Engineer: The target is an archaeal HTH asnC-type domain-containing protein.

Target sequence: MDEINIDELDQDILRMLMEDASMSYETIAKAVGTSVGTVHNRIKRLKEDKIIERIIPEVDAKKIGYDICALIDIRIKGGHLEELQKKYSNHKNVCSIYDITGEYDTTFVAKFRNTEELNKFIKELAGQKYVLRTSTKLVLNVIKECFVPKI

Starting minibinder: DDDDDFDDDDDDDEEVRLRVTMNFGGEEYVLEGEVKKDKNNKELEEMFDLFKDFIELIEKAYRDKKEPASLEFEIEKQ

Structure prediction before any mutation:
């Protein structure tokens, strides 16, 4: 486990914020047994070090109109993986991009408002010159989505 | 390095294998074909329309029956 320059107090503060990032520093300080000033300074350092990358709300994509979720595996002609991933890294529908092993080189998790948007995406993706194979699996239900395990 | 992503004109005659696989109710349904990868290819567009129809069907059936199900659309250049 690579815990980069964080101590037990830092972990306690992170644990509190991961449960509720709107929690006041006073509440956090009381819960972890330290001063508000210490909490403030630790959180500032965690942000500066990019251990806390950003604070954003967790939004239910389906409730804001993104009814379709797909896992898209892609096999790419050698030497073109990074180029493809860079092209799609800012694409509005792409939520995750992974390098993987096995038959495919990369996997996207992507979310769409409807099937027409999904099909347009797949068609454009498969049309790329260096894309050799795609596999699109429809996600019937998102049971859990979490980018960091509980610490 | 060219950031223009419109380089598929040289591939208009390329053949692709398409496969739609649906599992529901313990049964597997497979439809596949081989078509030319042409932006105006009617058979290619029909396969995308079929995939769209299967999405709508499987989501309704899954919601109503709660049985395990899956839908996969594969596109592979030959």
């Amino acid at each position: 486990m690579d815990e980069i320059n964080i101590d037990e107090l830092d972990q306690d503060i992170l644990r509190m914020l991961m449960e509720d990032a709107s929690m006041s520093y006073e509440t956090i300080a009381k819960a972890v047994g330290t001063s508000v000033g210490t909490v403030h300074n630790r959180i500032k350092r965690l942000k500066e070090d990019k251990i806390i990358e950003r604070i954003i709300p967790e939004v239910d994509a389906k409730k804001i109109g993104y009814d379709i979720c797909a896992l898209i595996d892609i096999r790419i002609k050698g030497g073109h993986l990074e180029e493809l991933q860079k092209k799609y890294s800012n694409h509005k529908n792409v939520c995750s991009i992974y390098d993987i092993t096995g038959e495919y080189d990369t996997t996207f998790v992507a979310k769409f408002r409807n099937t027409e948007e999904l099909n347009k995406f797949i068609k454009e993706l498969a049309g790329q010159k260096y894309v050799l194979r795609t596999s699109t699996k429809l996600v019937l239900n998102v049971i859990k989505e979490c980018f960091v395990p509980k610490i | 390095d060219d950031d223009d992503d419109f380089d598929d004109d040289d591939d208009d005659d390329e053949e692709v294998r398409l496969r739609v696989t649906m599992n529901f109710g313990g049964e597997e349904y497979v439809l596949e074909g081989e078509v030319k990868k042409d932006k105006n290819n009617k058979e290619l567009e029909e396969m995308f329309d079929l995939f769209k129809d299967f999405i709508e069907l499987i989501e309704k059936a899954y919601r109503d029956k709660k049985e395990p199900a899956s839908l996969e659309f594969e596109i592979e250049k030959q």

Analyst: Every structure and binding effect here comes from a model, not an assay.

Engineer: The first round is E45F/F48Y. In the binder's helix, Glu45 forms a salt bridge with target Lys123, and Phe48 lies against target Asn119, Ile122 and Lys123. What happens?

Analyst: Predicted binding is far weaker, so the starting design remains the running best. The model cannot place the mutant reliably, leaving the cause unclear.

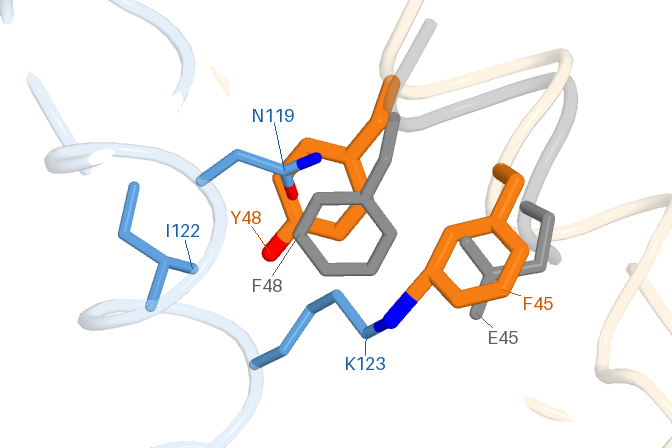
E45F/F48Y near target Asn119, Ile122 and Lys123, with old side chains gray, new ones orange and target residues blue. Here and below, any dashes link polar atoms that lie close in one sampled model; only those that persist from model to model count as bonds in the text.

Engineer: What about L44W/K52T? Leu44 has no consistent partner, while Lys52 touches target Thr115 and pairs with Glu116.

Analyst: Predicted affinity is about the same, and neither is kept. Trp44 only grazes target Lys123. Thr52 retains the Thr115 contact without the salt bridge, which suggests that bridge is dispensable.

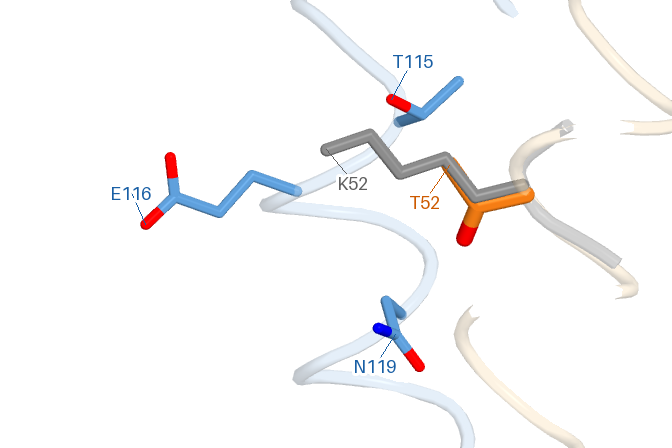
K52T with target Thr115, Glu116 and Asn119.

Engineer: And K52T/E59L/I75L? Lys52 is as before, and Glu59 skims target Asp67, Ile68 and Leu138. On the binder's strand, Ile75 touches target Ala126 and bonds backbone to backbone with Thr134.

Analyst: The modelled interface improves, making this the running best. Thr52 touches target Thr115 and Asn119, Leu75 keeps the same partners, and Leu59 settles against Leu138. Replacing a charge beside that leucine plausibly helps, though no mutation is isolated.

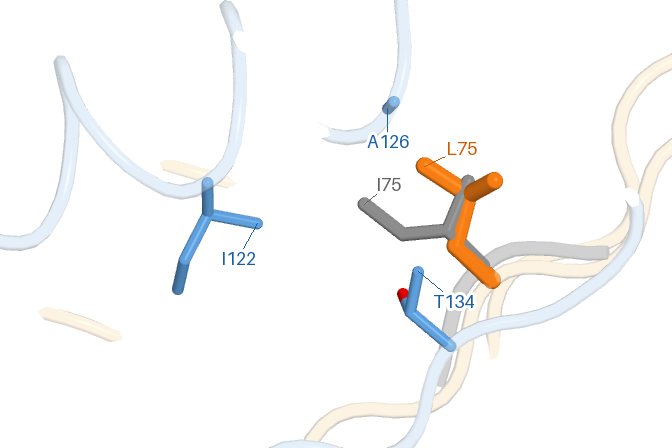
I75L with target Ile122, Ala126 and Thr134.

Engineer: Next is F48V alone. The ring rests against target Asn119, Ile122 and Lys123.

Analyst: Predicted binding is stronger, and Val48 is carried forward. It reaches the same residues, while binder Thr52 gains a hydrogen bond to target Asn119 and binder Glu45 now touches Lys123 without a salt bridge. A smaller hydrophobic group may let the helices fit together better.

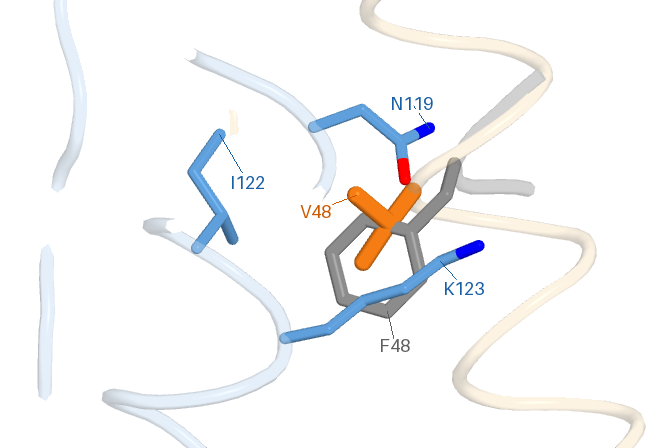
F48V with target Asn119, Ile122 and Lys123.

Engineer: How about L75M/K77R? Leu75 meets target Ala126 and Thr134. Lys77 hydrogen-bonds to the target backbone at Ala126, Gln128, Val131 and Leu132.

Analyst: The pair is expected to enhance affinity and joins the running best. Met75 adds side-chain contact with target Val131 and Thr134. Arg77 drops the Gln128 bond but leans against Leu132, and binder Asn41 bonds to the backbone of target Gly127. Flexible methionine may fill this corner better, although the credit could belong to either mutation.

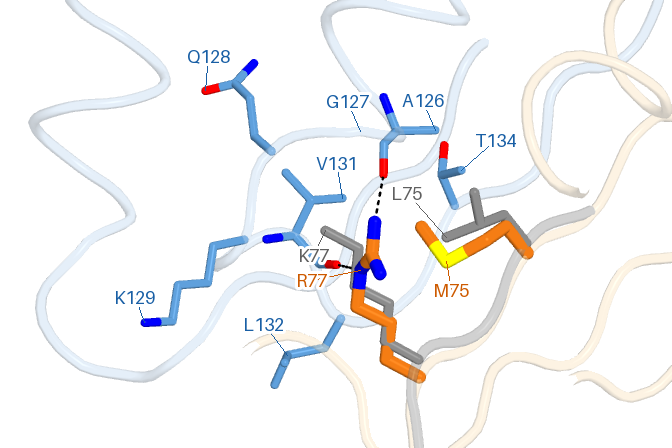
L75M/K77R with target Ala126, Val131, Leu132 and Thr134.

Engineer: Now D49H/T52Q/F73T. Asp49 bonds to target Asn119 and Lys123, and Thr52 meets Leu118 and Asn119. Phe73 touches target Ile122 and pairs with the Thr136 backbone.

Analyst: Predicted affinity decreases sharply, so all are discarded. The binder sits differently, with His49 and Thr73 disengaged and Gln52 against target Glu116 and Asn119. Losing a salt bridge and an aromatic anchor together could explain it.

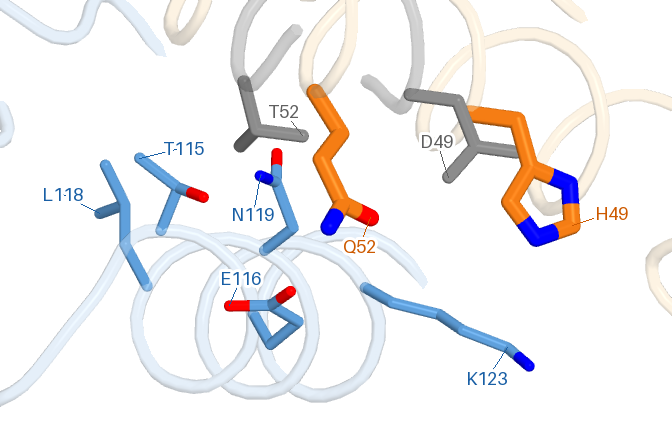
D49H/T52Q with target Glu116, Leu118, Asn119 and Lys123.

Engineer: What does E45Y/L59I do? Glu45 touches target Lys123, and Leu59 contacts Leu138 and Leu140.

Analyst: Predicted binding holds level, and the running best stands. Tyr45 still meets target Lys123, while Ile59 only brushes Leu138. Both positions seem to allow some variation.

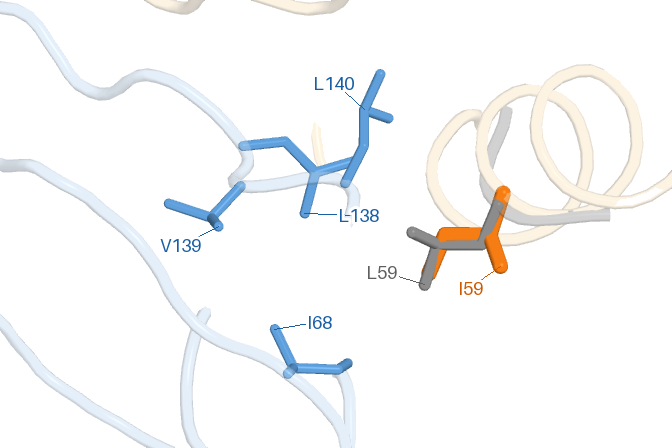
L59I with target Leu138 and Leu140.

Engineer: Consider D49E/F51Y/R77L. Asp49 holds target Asn119 and Lys123, Phe51 touches Thr136, and Arg77 bonds to the Ala126, Val131 and Leu132 backbone.

Analyst: This design is much less likely to bind, by the model, and is dropped. Glu49 loses the salt bridge, and Leu77 keeps only target Leu132, since its side chain cannot donate hydrogen bonds. Those losses may outweigh Tyr51's new contact with target Ile122 and bond to the Thr136 backbone.

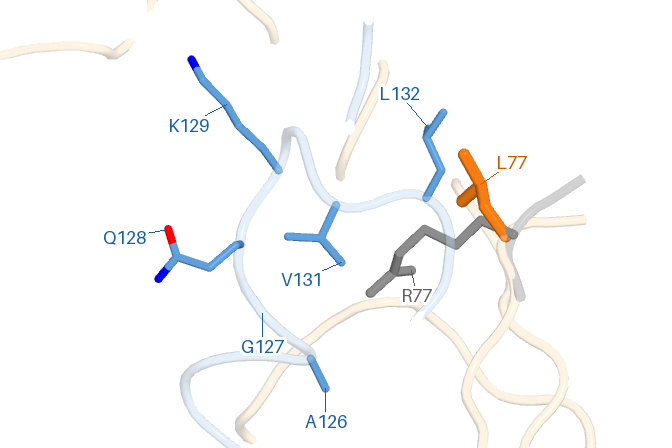
R77L with target Ala126, Val131 and Leu132.

Engineer: And L44R/I58L/L71I? Leu44 touches target Ala126. Ile58 and Leu71 both meet target Leu138, with Leu71 also pairing with its backbone.

Analyst: The modelled interface deteriorates badly, so none stays. Arg44 and Ile71 keep their partners, but Leu58 moves to target Leu140, which binder Leu59 loses. Disturbed hydrophobic packing may contribute, though the contacts hardly account for so large a drop.

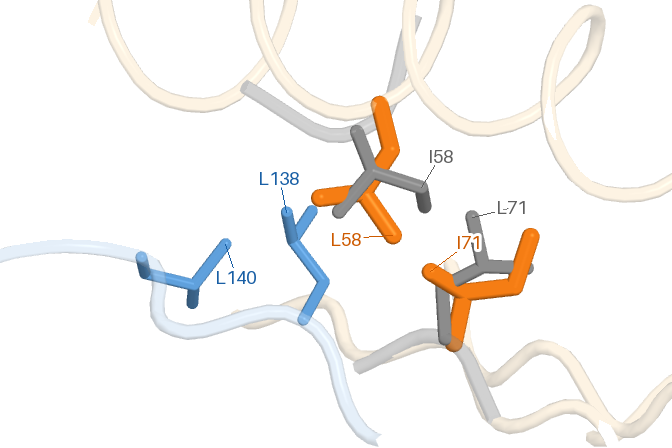
I58L/L71I with target Leu138 and Leu140.

Engineer: What about E76P? Binder Glu76 forms a salt bridge with target Arg75 and lies against Arg133.

Analyst: It is expected to reduce affinity greatly and is rejected. The binder shifts, and Pro76 finds no lasting partner. Proline removes the charge, lacks a backbone NH and constrains the chain, so it probably disrupts the strand that pairs with the target.

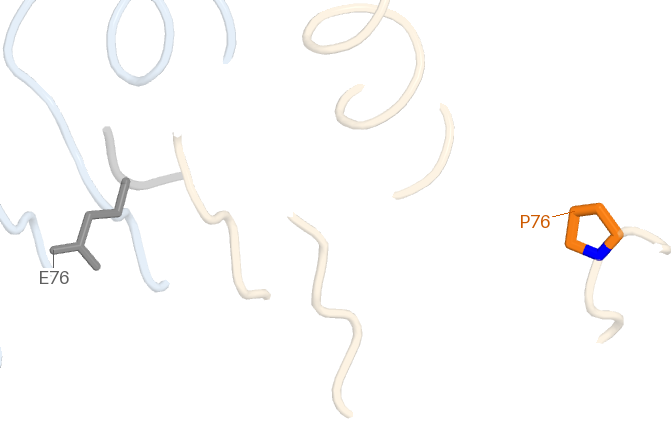
E76P, with the old binder laid onto the new pose and no target residue close enough to draw.

Engineer: Then E45N/E72T. Glu45 touches target Lys123, while Glu72 hydrogen-bonds to Ser135 and forms a salt bridge with Lys137.

Analyst: Predicted affinity is essentially unchanged, and neither is adopted. Asn45 keeps its contact, while Thr72 only skims target Ser135, Thr136 and Lys137. Glu72's polar bonds apparently add little.

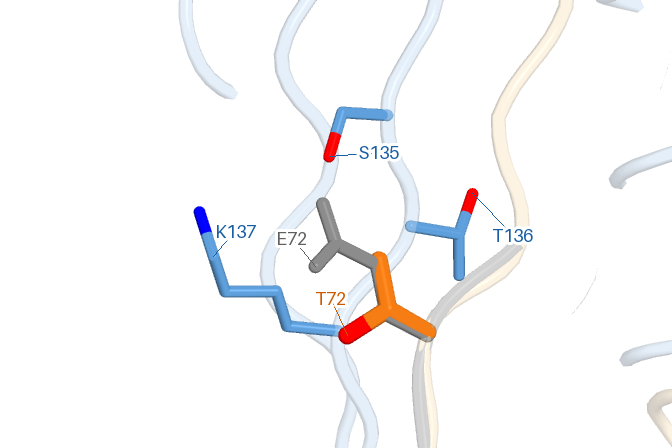
E72T with target Ser135, Thr136 and Lys137.

Engineer: How does A69M/E74R/E76D fare? Ala69 grazes target Leu140, Glu74 touches Ser135, and Glu76 meets target Arg75 and Arg133.

Analyst: Predicted binding is weaker, so the running best stays. Met69 adds little, and Asp76 moves its salt bridge to target Arg133. Arg74 bonds to target Glu103 and Tyr104 but brings positive charge near Arg133, and that repulsion may offset the gains.

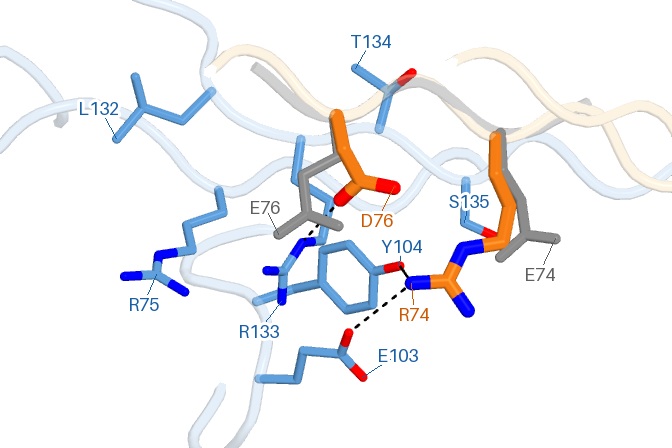
E74R/E76D with target Arg75, Glu103, Tyr104 and Arg133.

Engineer: Take N41S/F73Q/E74L. Loop residue Asn41 bonds to the backbone of target Gly127, Phe73 engages Ile122 and Thr136, and Glu74 touches Ser135.

Analyst: Predicted affinity falls steeply, and the set is abandoned. The binder moves, and all three positions lose their hold. As with F73T, a polar residue replaces the ring beside target Ile122, making that a suspect, though never an isolated one.

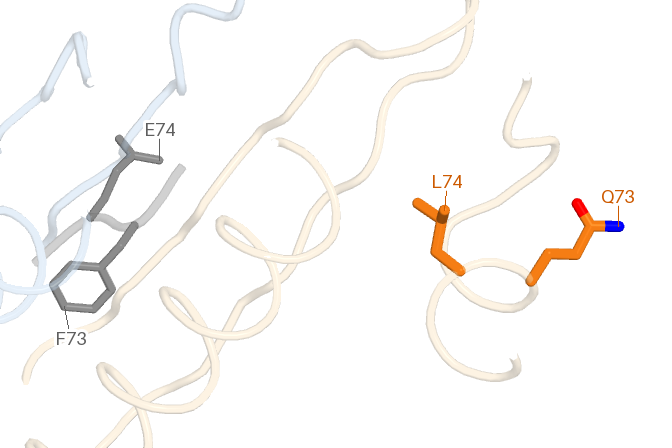
F73Q/E74L, with the old binder laid onto the new pose and no target residue close enough to draw.

Engineer: And D12E/T52E/E72I? Asp12 has no regular partner. Thr52 meets target Leu118 and Asn119, and Glu72 bonds to Ser135 and Lys137.

Analyst: The modelled interface is about as good, and nothing is carried forward. Glu12 stays unengaged, while Glu52 hydrogen-bonds to target Thr115, Asn119 and the Glu116 backbone. Ile72 simply rests against target Lys137, again suggesting that salt bridge is optional.

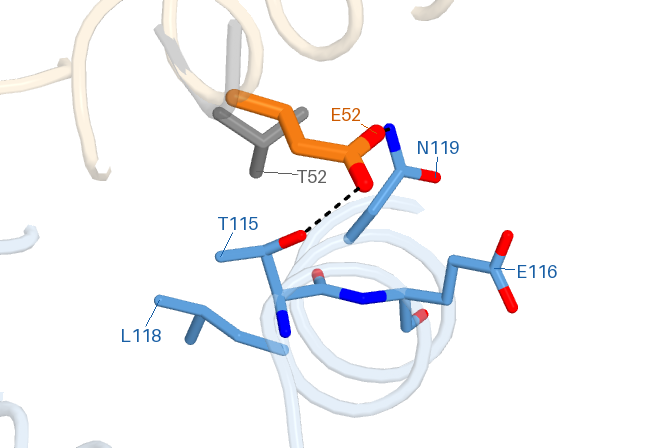
T52E with target Thr115, Glu116 and Asn119.

Engineer: What of T52H/E76W? Thr52 hydrogen-bonds to target Asn119 and touches Leu118, while Glu76 pairs with target Arg75 beside Arg133.

Analyst: Predicted binding is far weaker, so both go. His52 bonds to target Thr115, and Trp76 lies against Arg133 without a salt bridge. Binder Val48, Phe51 and Ile55 each lose a contact, so the added bulk may unseat the helix.

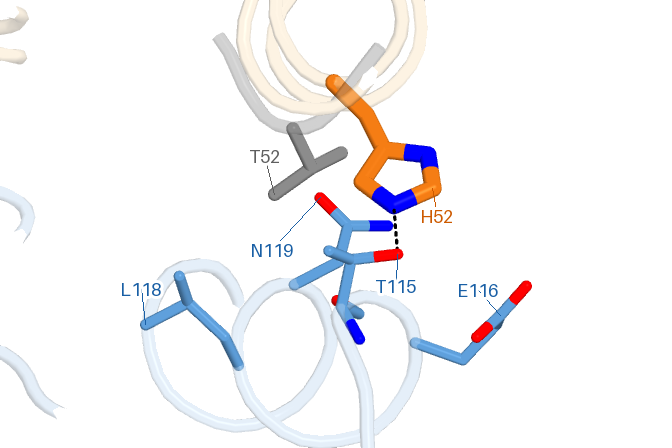
T52H with target Thr115, Glu116, Leu118 and Asn119.

Engineer: Now F51K alone. Phe51 sits against target Thr136.

Analyst: By the model, the mutant is much less likely to bind, and Phe51 stays. Lys51 hydrogen-bonds to target Asn119, but binder Asn41, Leu44 and Glu45 lose contacts. A charge probably fits poorly where the ring supports packing between helix and strand.

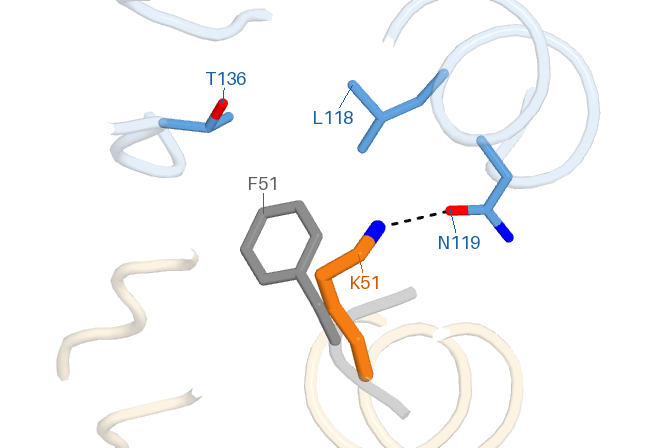
F51K with target Leu118, Asn119 and Thr136.

Engineer: What about V48T/F73W? Val48 touches target Asn119, Ile122 and Lys123, and Phe73 meets Ile122 and the Thr136 backbone.

Analyst: The modelled interface deteriorates greatly, and neither is kept. Thr48 loses target Asn119, Trp73 keeps its partners, and binder Met75 loses its packing against target Thr134. A hydroxyl beside target Ile122 or an oversized ring could be responsible.

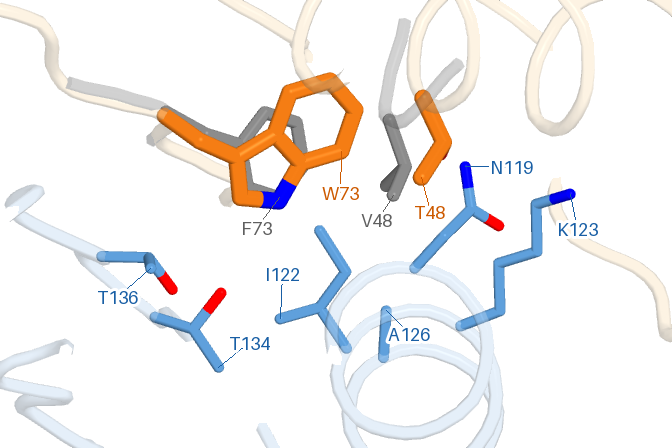
V48T/F73W with target Asn119, Ile122, Lys123 and Thr136.

Engineer: Which design is best overall?

Analyst: The one carrying F48V/K52T/E59L/I75M/K77R relative to the start. Its predicted binding is far stronger, and its interface is modelled confidently.

Final sequence: DDDDDFDDDDDDDEEVRLRVTMNFGGEEYVLEGEVKKDKNNKELEEMVDLFTDFIELILKAYRDKKEPASLEFEMERQ

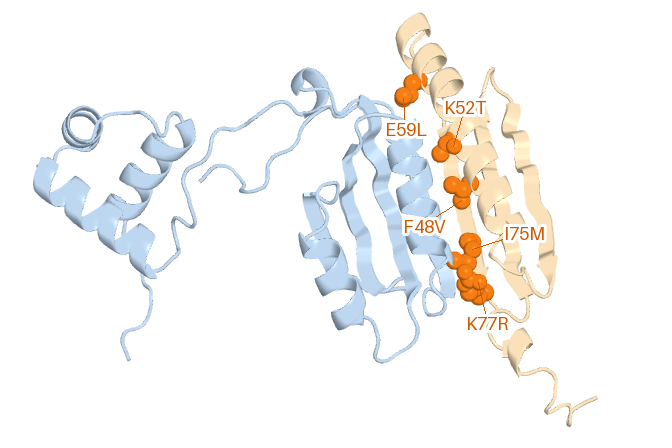
The final complex, with the target pale blue, the binder pale orange and the side chains that differ from the start as orange spheres.

Engineer: So what does this target want from a binder?

Analyst: The predictions favor a strand whose positions 71, 73, 75 and 77 pair with the backbone of target Leu138, Thr136, Thr134 and Leu132, alongside a helix presenting hydrophobic side chains. Around target Ile122 and Thr136, they favor a compact valine at binder position 48 and phenylalanines at 51 and 73. Binder Ile55, Ile58, Leu59 and Leu71 cover target Leu138.

With less certainty, since these changed in groups, they favor binder Met75 near target Val131, Arg77 donating hydrogen bonds to the target backbone, Asp49 facing target Lys123, and Glu76 near target Arg75 and Arg133. Binder positions 45 and 72 look tolerant, and 52 accepts threonine or glutamate.

The clearest things to avoid in the binder are proline at 76 and lysine at 51. Polar or larger replacements for Phe73, and positive charge at 74 beside target Arg133, also look risky.